# Changing a minibinder against Chloroflexota peptide deformylase

The target is peptide deformylase from Chloroflexota.

Target sequence: MAILEMRILPDPILRRKAIKIAKITPQLKKLVENMVETMRDQSGVGLAANQVGSLQKVAVIETPDMEEPMVLINPEIMKTEGERQVIEGCLSVPGWRGTVNRSEKVRVKAMGLDGKTYRLNAEDLLAQALEHEIDHLNGILYIDHLANHESLWKISEHAEEDDEFEDEDDEAEEPADSAAAEVSATSSED

Starting binder sequence: SSEALREAFRRFIRMLFFFFEQLREVFRRNPGNEAARRFARLLIEQMVQMIKAFLRRLRRHRRRQQ

Predicted starting complex, target first:
């Protein structure tokens, strides 16, 4: 198992749409294993393949209540219900958090590594993680869903010395978060 | 297994520590800011969801030990 390189903005791969997986190969299984290891190393609750440089339509999720990671191949949101504000961050947008609009409940269809299609209904943290990771596979980042243009918050300790744009106008209204992309932002930020 | 649970607990504790540091940073940078208070509330709510999720896993593990 290997820790994969995290892709961060402005890397263009983050805006590309992942390619649907036709066949479960040994190479795909290895990618998934490495994605899980990378997600855990970063203390994240989810990871999409394009965040680690692969345009395959696959994501992994592991919320604190899960005993094993969930693998989502070719995932698709079938239905959403409700709307709420949550805080998100992302391994690919280090040092920031944002308040975003998300569904309260989602129904998702996906395939597992066994090649079998499954469906699930999710709420709370899992619903948030599902929408976040499926967005990645469509080239969408959480910053596209900010509750308002002032909902993005800087949380980096090193940013304290950059005072000329902090709290100047709208920056102070951008709160931060999220368990969905719990990231140490890593050795690239050390 | 107990080893898998112990590893999950370490990851969970790291997640909680990270959330506490975010909360601390928000208050340090924005004393008295009402938007910062709303952000802190949402962050605490998410922390509570994470804690509840891990407690569900602990309960399942203890039941299987019976």
């Amino acid at each position: 198992m290997a820790i994969l390189e995290m892709r961060i903005l402005p890397d263009p791969i983050l805006r590309r749409k992942a390619i649907k997986i036709a066949k479960i190969t040994p190479q795909l299984k290895k990618l998934v294993e490495n994605m899980v290891e990378t997600m855990r190393d970063q203390s994240g609750v989810g990871l999409a393949a394009n965040q680690v440089g692969s345009l395959q339509k696959v994501a992994v999720i592991e919320t604190p209540d899960m005993e094993e990671p969930m693998v989502l191949i070719n995932p698709e949101i079938m239905k959403t219900e409700g709307e709420r504000q949550v805080i998100e961050g992302c391994l690919s947008v280090p040092g920031w958090r944002g308040t975003v609009n998300r569904s309260e409940k989602v129904r998702v269809k996906a395939m597992g590594l066994d090649g079998k299609t499954y469906r699930l209904n999710a709420e709370d943290l899992l619903a948030q993680a599902l929408e976040h990771e499926i967005d990645h596979l469509n080239g969408i980042l959480y910053i596209d869903h900010l509750a308002n243009h002032e909902s993005l918050w800087k949380i980096s300790e090193h940013a304290e010395e950059d005072d000329e744009f902090e709290d100047e106008d709208d920056e102070a209204e951008e709160p931060a978060d999220s368990a969905a992309a719990e990231v140490s932002a890593t050795s690239s930020e050390d | 297994s107990s080893e898998a649970l112990r590893e999950a607990f370490r990851r969970f504790i790291r997640m909680l520590f990270f959330f506490f540091e975010q909360l601390r940073e928000v208050f340090r940078r924005n004393p008295g800011n009402e938007a910062a208070r709303r952000f802190a509330r949402l962050l605490i709510e998410q922390m509570v969801q994470m804690i509840k999720a891990f407690l569900r896993r602990l309960r399942r593990h203890r039941r299987r030990q019976q």

All structures and binding changes here come from modelling, not measurement.

## 1. A36G

A36G is predicted to be strongly unfavorable to binding. In the baseline, this helix 2 alanine rests against target W153; the variant has no reliable docked position. Glycine removes the methyl group and tends to loosen helices, and either effect could be responsible.

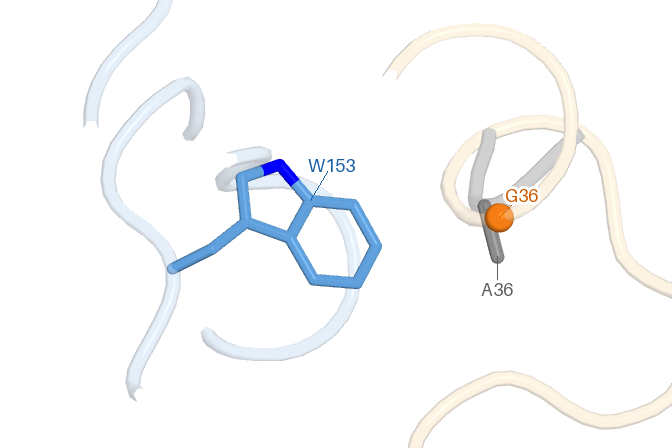
A36G beside target W153, overlaid on the baseline pose, with the old side chain gray, the new one orange and target residues blue. Throughout, dashed lines are the polar contacts of just the one model drawn; the discussion ignores those that don't recur across predictions.

## 2. A53L

The A53L variant has higher predicted affinity and becomes the baseline. Leucine keeps alanine's contacts from helix 2 to target P64 and D65 and also reaches L125, probably covering more nonpolar surface. The binder shifts, bringing its Q49 against target L125, though its R56 loses a salt bridge to target D65.

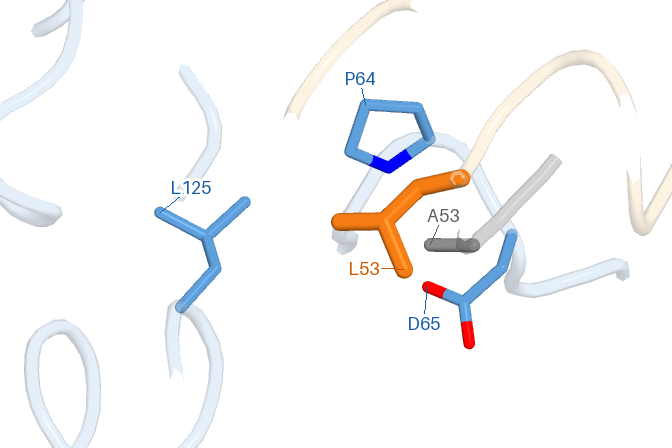
A53L with target P64, D65 and L125.

## 3. R14F

With R14F, modelled binding weakens sharply. The helix 1 arginine hydrogen-bonds to the backbone of target D41, whereas phenylalanine has no side-chain donor and only grazes target S43. The binder also moves, losing contact with target P64 through F12 and W153 through A36. This site appears to suit a polar donor.

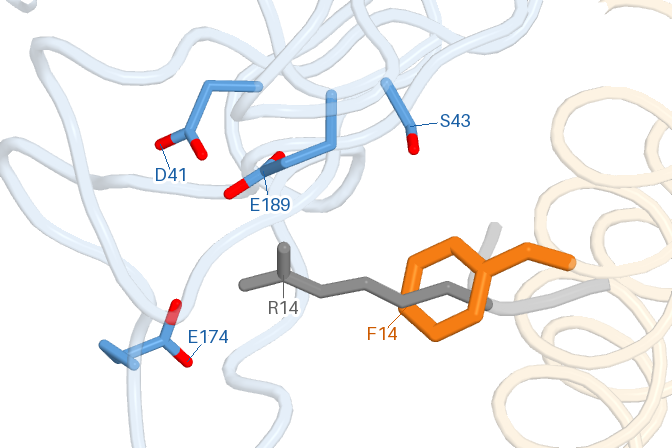
R14F with target D41, S43, E174 and E189.

## 4. Q46H

Predicted binding decreases with Q46H. From helix 2, glutamine lies against target I87 and hydrogen-bonds to its backbone. Histidine only brushes target I87, L125 and Q128, perhaps because its shorter, stiffer side chain cannot reach that backbone. Binder Q49 gains contacts, but M50 comes away from target L125.

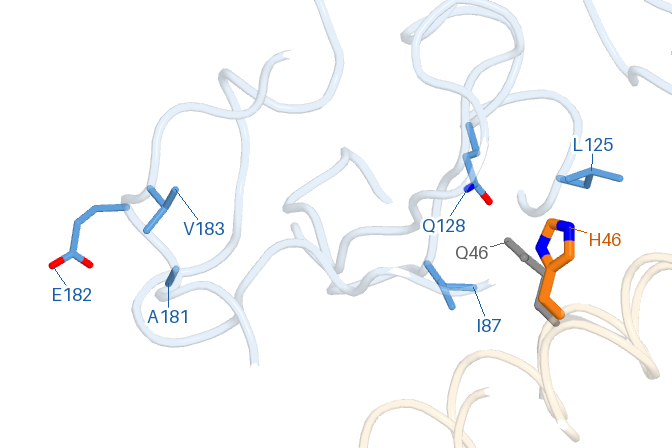
Q46H with target I87, L125 and Q128.

## 5. R11S, E21P, A35D

With R11S, E21P and A35D, the binder is expected to bind much worse. No convincing pose emerges. Serine gives up R11's salt bridge to target E62, proline interrupts helix 1, and aspartate puts a charge where A35 meets target W153. Any of these could contribute.

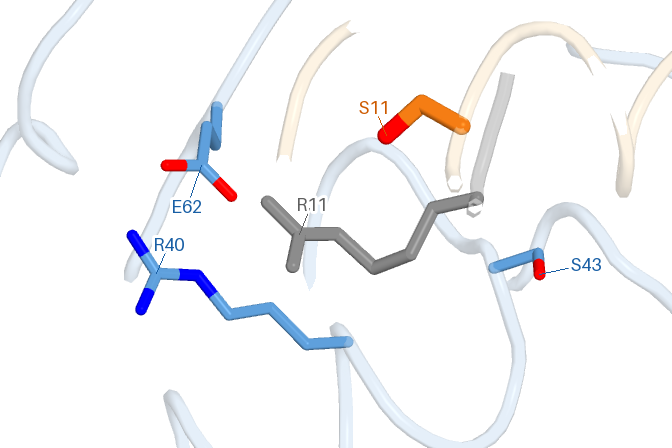
R11S, overlaid on the baseline pose, with target R40, S43 and E62.

## 6. R11E, F18L, R29K, Q46R

The combination R11E, F18L, R29K and Q46R looks highly unfavorable in the prediction. The model cannot place the binder with confidence. Glutamate at 11 might suit nearby target R40 but would repel E62, and arginine replaces the glutamine bonded to target I87. Binder R29 touches target K154 in the baseline, while F18 has no stable partner. The effects cannot be separated.

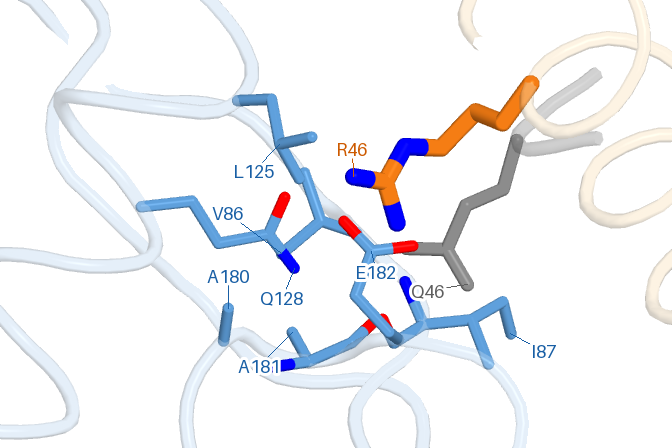
Q46R, overlaid on the baseline pose, with target V86, I87, L125 and Q128.

## 7. F39L, L42K, L53I, F54Y

The F39L, L42K, L53I and F54Y variant has far lower predicted affinity. Its docking is uncertain, and every change alters a nonpolar contact from helix 2. In the baseline, F39 spans target I87, R97, G98 and W153, L42 meets I87, and L53 and F54 lie on P64. Charging position 42 is a plausible liability, but it is not tested alone.

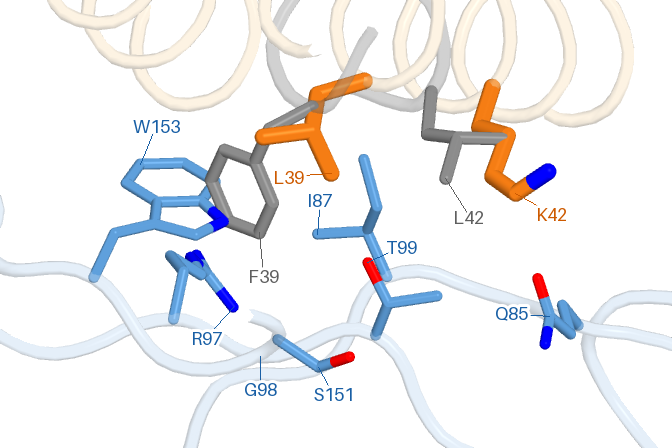
F39L and L42K with target Q85, I87, R97 and W153.

## 8. F18V, Q22Y, F39H, R57D

Applying F18V, Q22Y, F39H and R57D should greatly weaken binding, according to the model. No dependable pose is found. Tyrosine replaces Q22, which hydrogen-bonds to target R97, and histidine makes position 39 more polar. Aspartate at 57 would face acidic target D65 and E67 and forfeit arginine's bond to the M66 backbone. Repulsion is one possible cause among several.

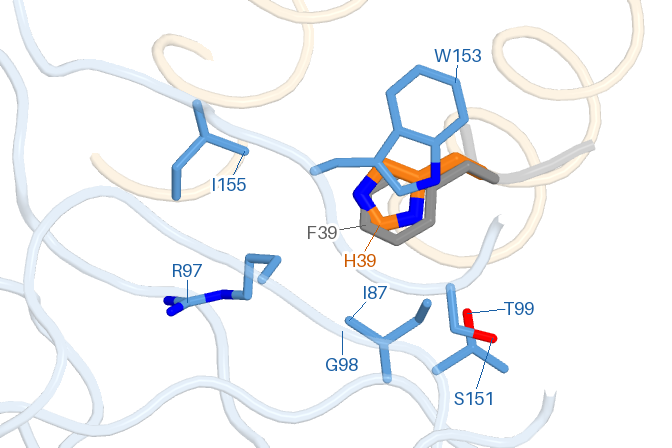
F39H, overlaid on the baseline pose, with target I87, R97 and W153.

## 9. E21R, E25Q, E45R

Predicted binding increases with E21R, E25Q and E45R, and all three enter the baseline. On helix 1, E21 had no stable partner, but R21 hydrogen-bonds to the backbone of target E157. Q25 trades glutamate's contact with target I155 for packing on S156 and D162 and a bond to the S156 backbone. Position 45 still has no lasting contact.

The pose adjusts, and binder R29 forms a salt bridge with target D162. Removing negative charge plausibly suits the target's acidic tail, though no single change can take the credit.

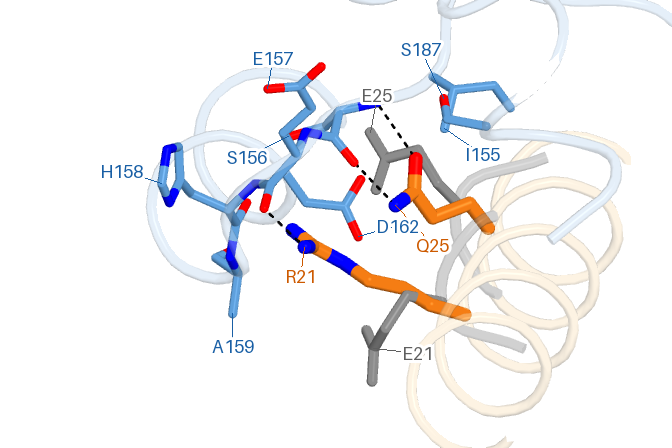
E25Q and E21R with target I155, S156, E157 and D162.

## 10. Q25H, Q49Y, M50R

With Q25H, Q49Y and M50R, the binder is expected to bind far more weakly. It has no well-defined placement. The glutamines being replaced hydrogen-bond to the backbones of target S156 and L125, which rigid rings may fail to do. Arginine also brings charge to where M50 meets nonpolar target P64 and L125.

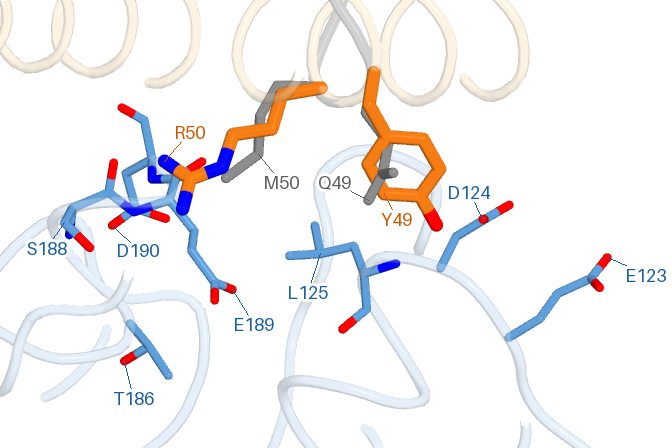
M50R and Q49Y, overlaid on the baseline pose, with target E123, D124 and L125.

## 11. Q22I, F39I, K52R

Q22I, F39I and K52R together seem inconsequential for predicted binding, so the baseline stays. I22 still leans on target R97 but loses glutamine's hydrogen bond. I39 keeps target I87 and W153 while releasing R97, and position 52 has no persistent contact either way. In this combination, at least, neither that hydrogen bond nor the aromatic ring appears essential.

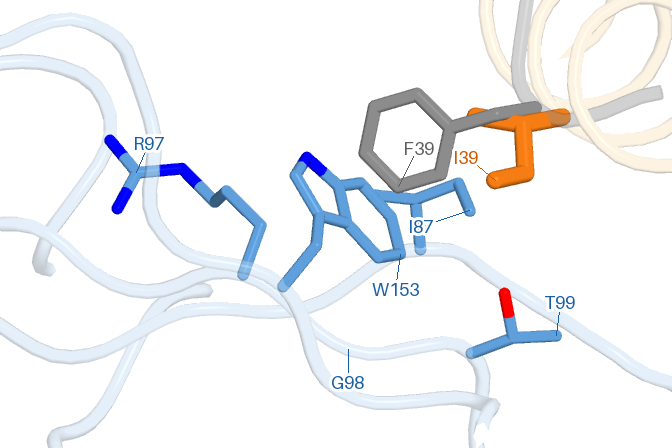
F39I with target I87, R97 and W153.

## 12. L42F

L42F lowers predicted affinity substantially. Leucine meets target I87, and phenylalanine extends this to Q85 and T99. But the binder shifts: R28 and R29 lose salt bridges to target D163 and D162, and F54 leaves target P64, although R21 gains a bridge to D162. The ring's bulk may improve local coverage at the expense of overall fit.

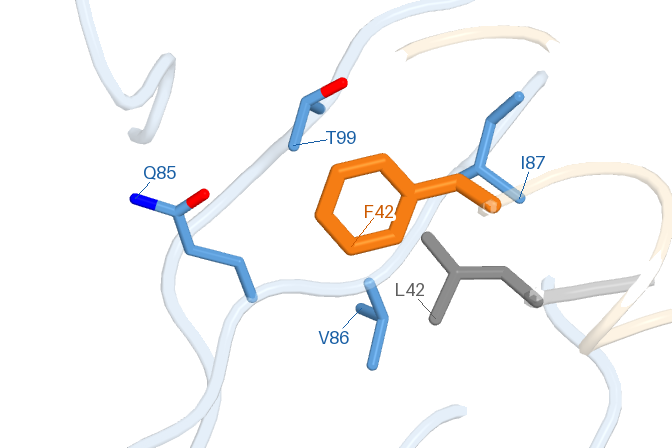
L42F with target Q85, V86, I87 and T99.

## 13. M15I, F19Q, Q49I

With M15I, F19Q and Q49I, modelled binding stays about the same, and the baseline is kept. M15 only skims target P64, whereas I15 settles on target S43. Position 19 has no consistent partner. I49 gives up glutamine's packing on target D124 and bond to the L125 backbone, retaining only slight contact with L125. Gains and losses may cancel.

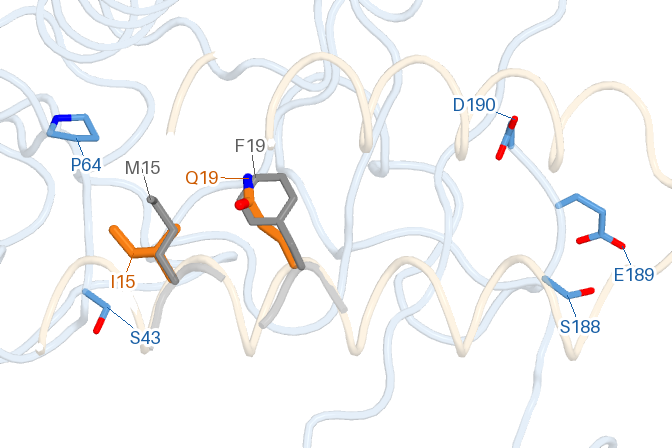
M15I and F19Q with target S43 and P64.

## 14. R28L, A36V, Q46T

Predicted binding drops steeply with R28L, A36V and Q46T. The binder's position becomes unreliable. Leucine cannot form R28's salt bridges to target D162, D163 and E166, valine may crowd target W153, and threonine is probably too short for Q46's bond to the target I87 backbone. Their individual costs are unknown.

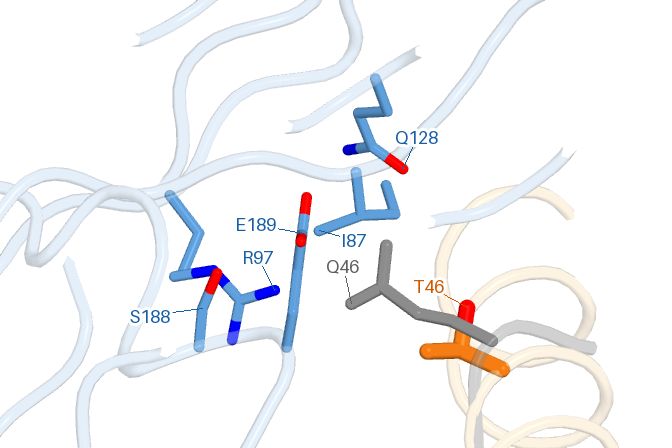
Q46T, overlaid on the baseline pose, with target I87, R97 and Q128.

## 15. E7A, F12L, F17R, F19Q

With E7A, F12L, F17R and F19Q, the binder is predicted to bind better, and all four are carried forward. None of these helix 1 positions has a stable target contact in the baseline. Afterward, L12 only grazes target P64, and Q19 target R97. The binder shifts, bringing Q22 onto target I155 and V26 onto W153, while R21 and R29 lose backbone hydrogen bonds. The contacts do not clearly explain the gain.

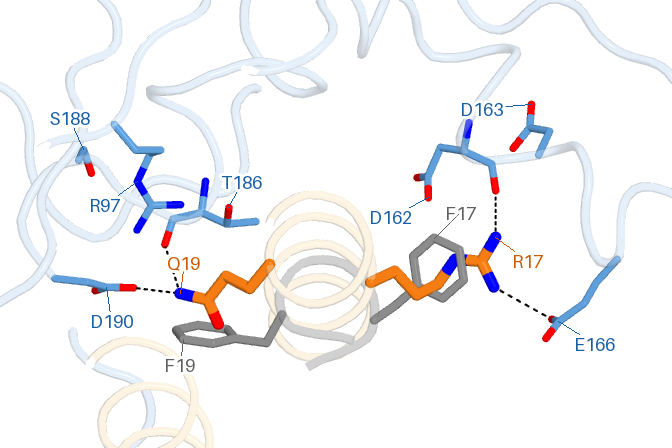
F19Q and F17R with target R97, D162, D163 and E166.

## What this target wants

The best design is variant 15, with a confidently modelled interface and far better predicted binding than the start. It carries A53L, E21R, E25Q, E45R, E7A, F12L, F17R and F19Q.

Final binder sequence: SSEALRAAFRRLIRMLRFQFRQLRQVFRRNPGNEAARRFARLLIRQMVQMIKLFLRRLRRHRRRQQ

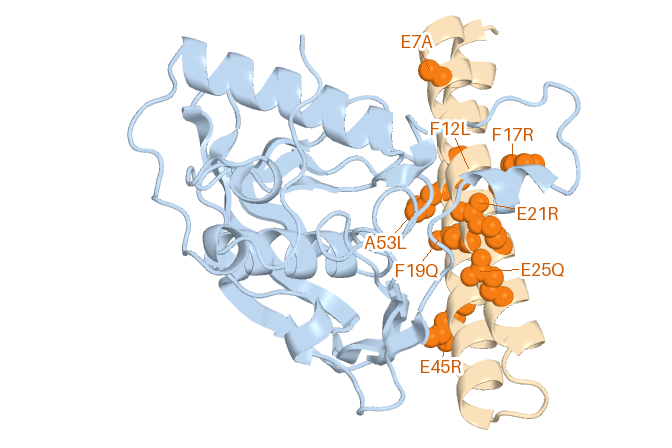
The final complex, with the target pale blue, the binder pale orange and side chains differing from the start as orange spheres.

The predictions favor nonpolar side chains of well-matched size on two patches. Binder M50 and L53 cover target P64, with L53 also reaching L125 and outperforming alanine. Binder V26, A35, F39, L42 and L43 cover the surface running from target W153 to I87. Isoleucine at 39 appears tolerable in combination, and alanine is the best-supported choice at 36.

Around these patches, the model favors flexible hydrogen-bond donors: binder R14 near target R40 and S43, Q46 at target I87 and Q128, and Q25 at target S156. Arginines face the target's acidic residues, with R11 at E62, R21 at D162, and R57, R60 and R64 along D65 to E67, although these are not tested individually. Binder positions 22 and 49 seem more forgiving.

The clearest things to avoid, on these predictions, are glycine at 36, phenylalanine at 14 or 42, and histidine at 46. Charges on the nonpolar patches, acids facing target acids and proline within a helix also look risky, but that evidence comes only from combined changes.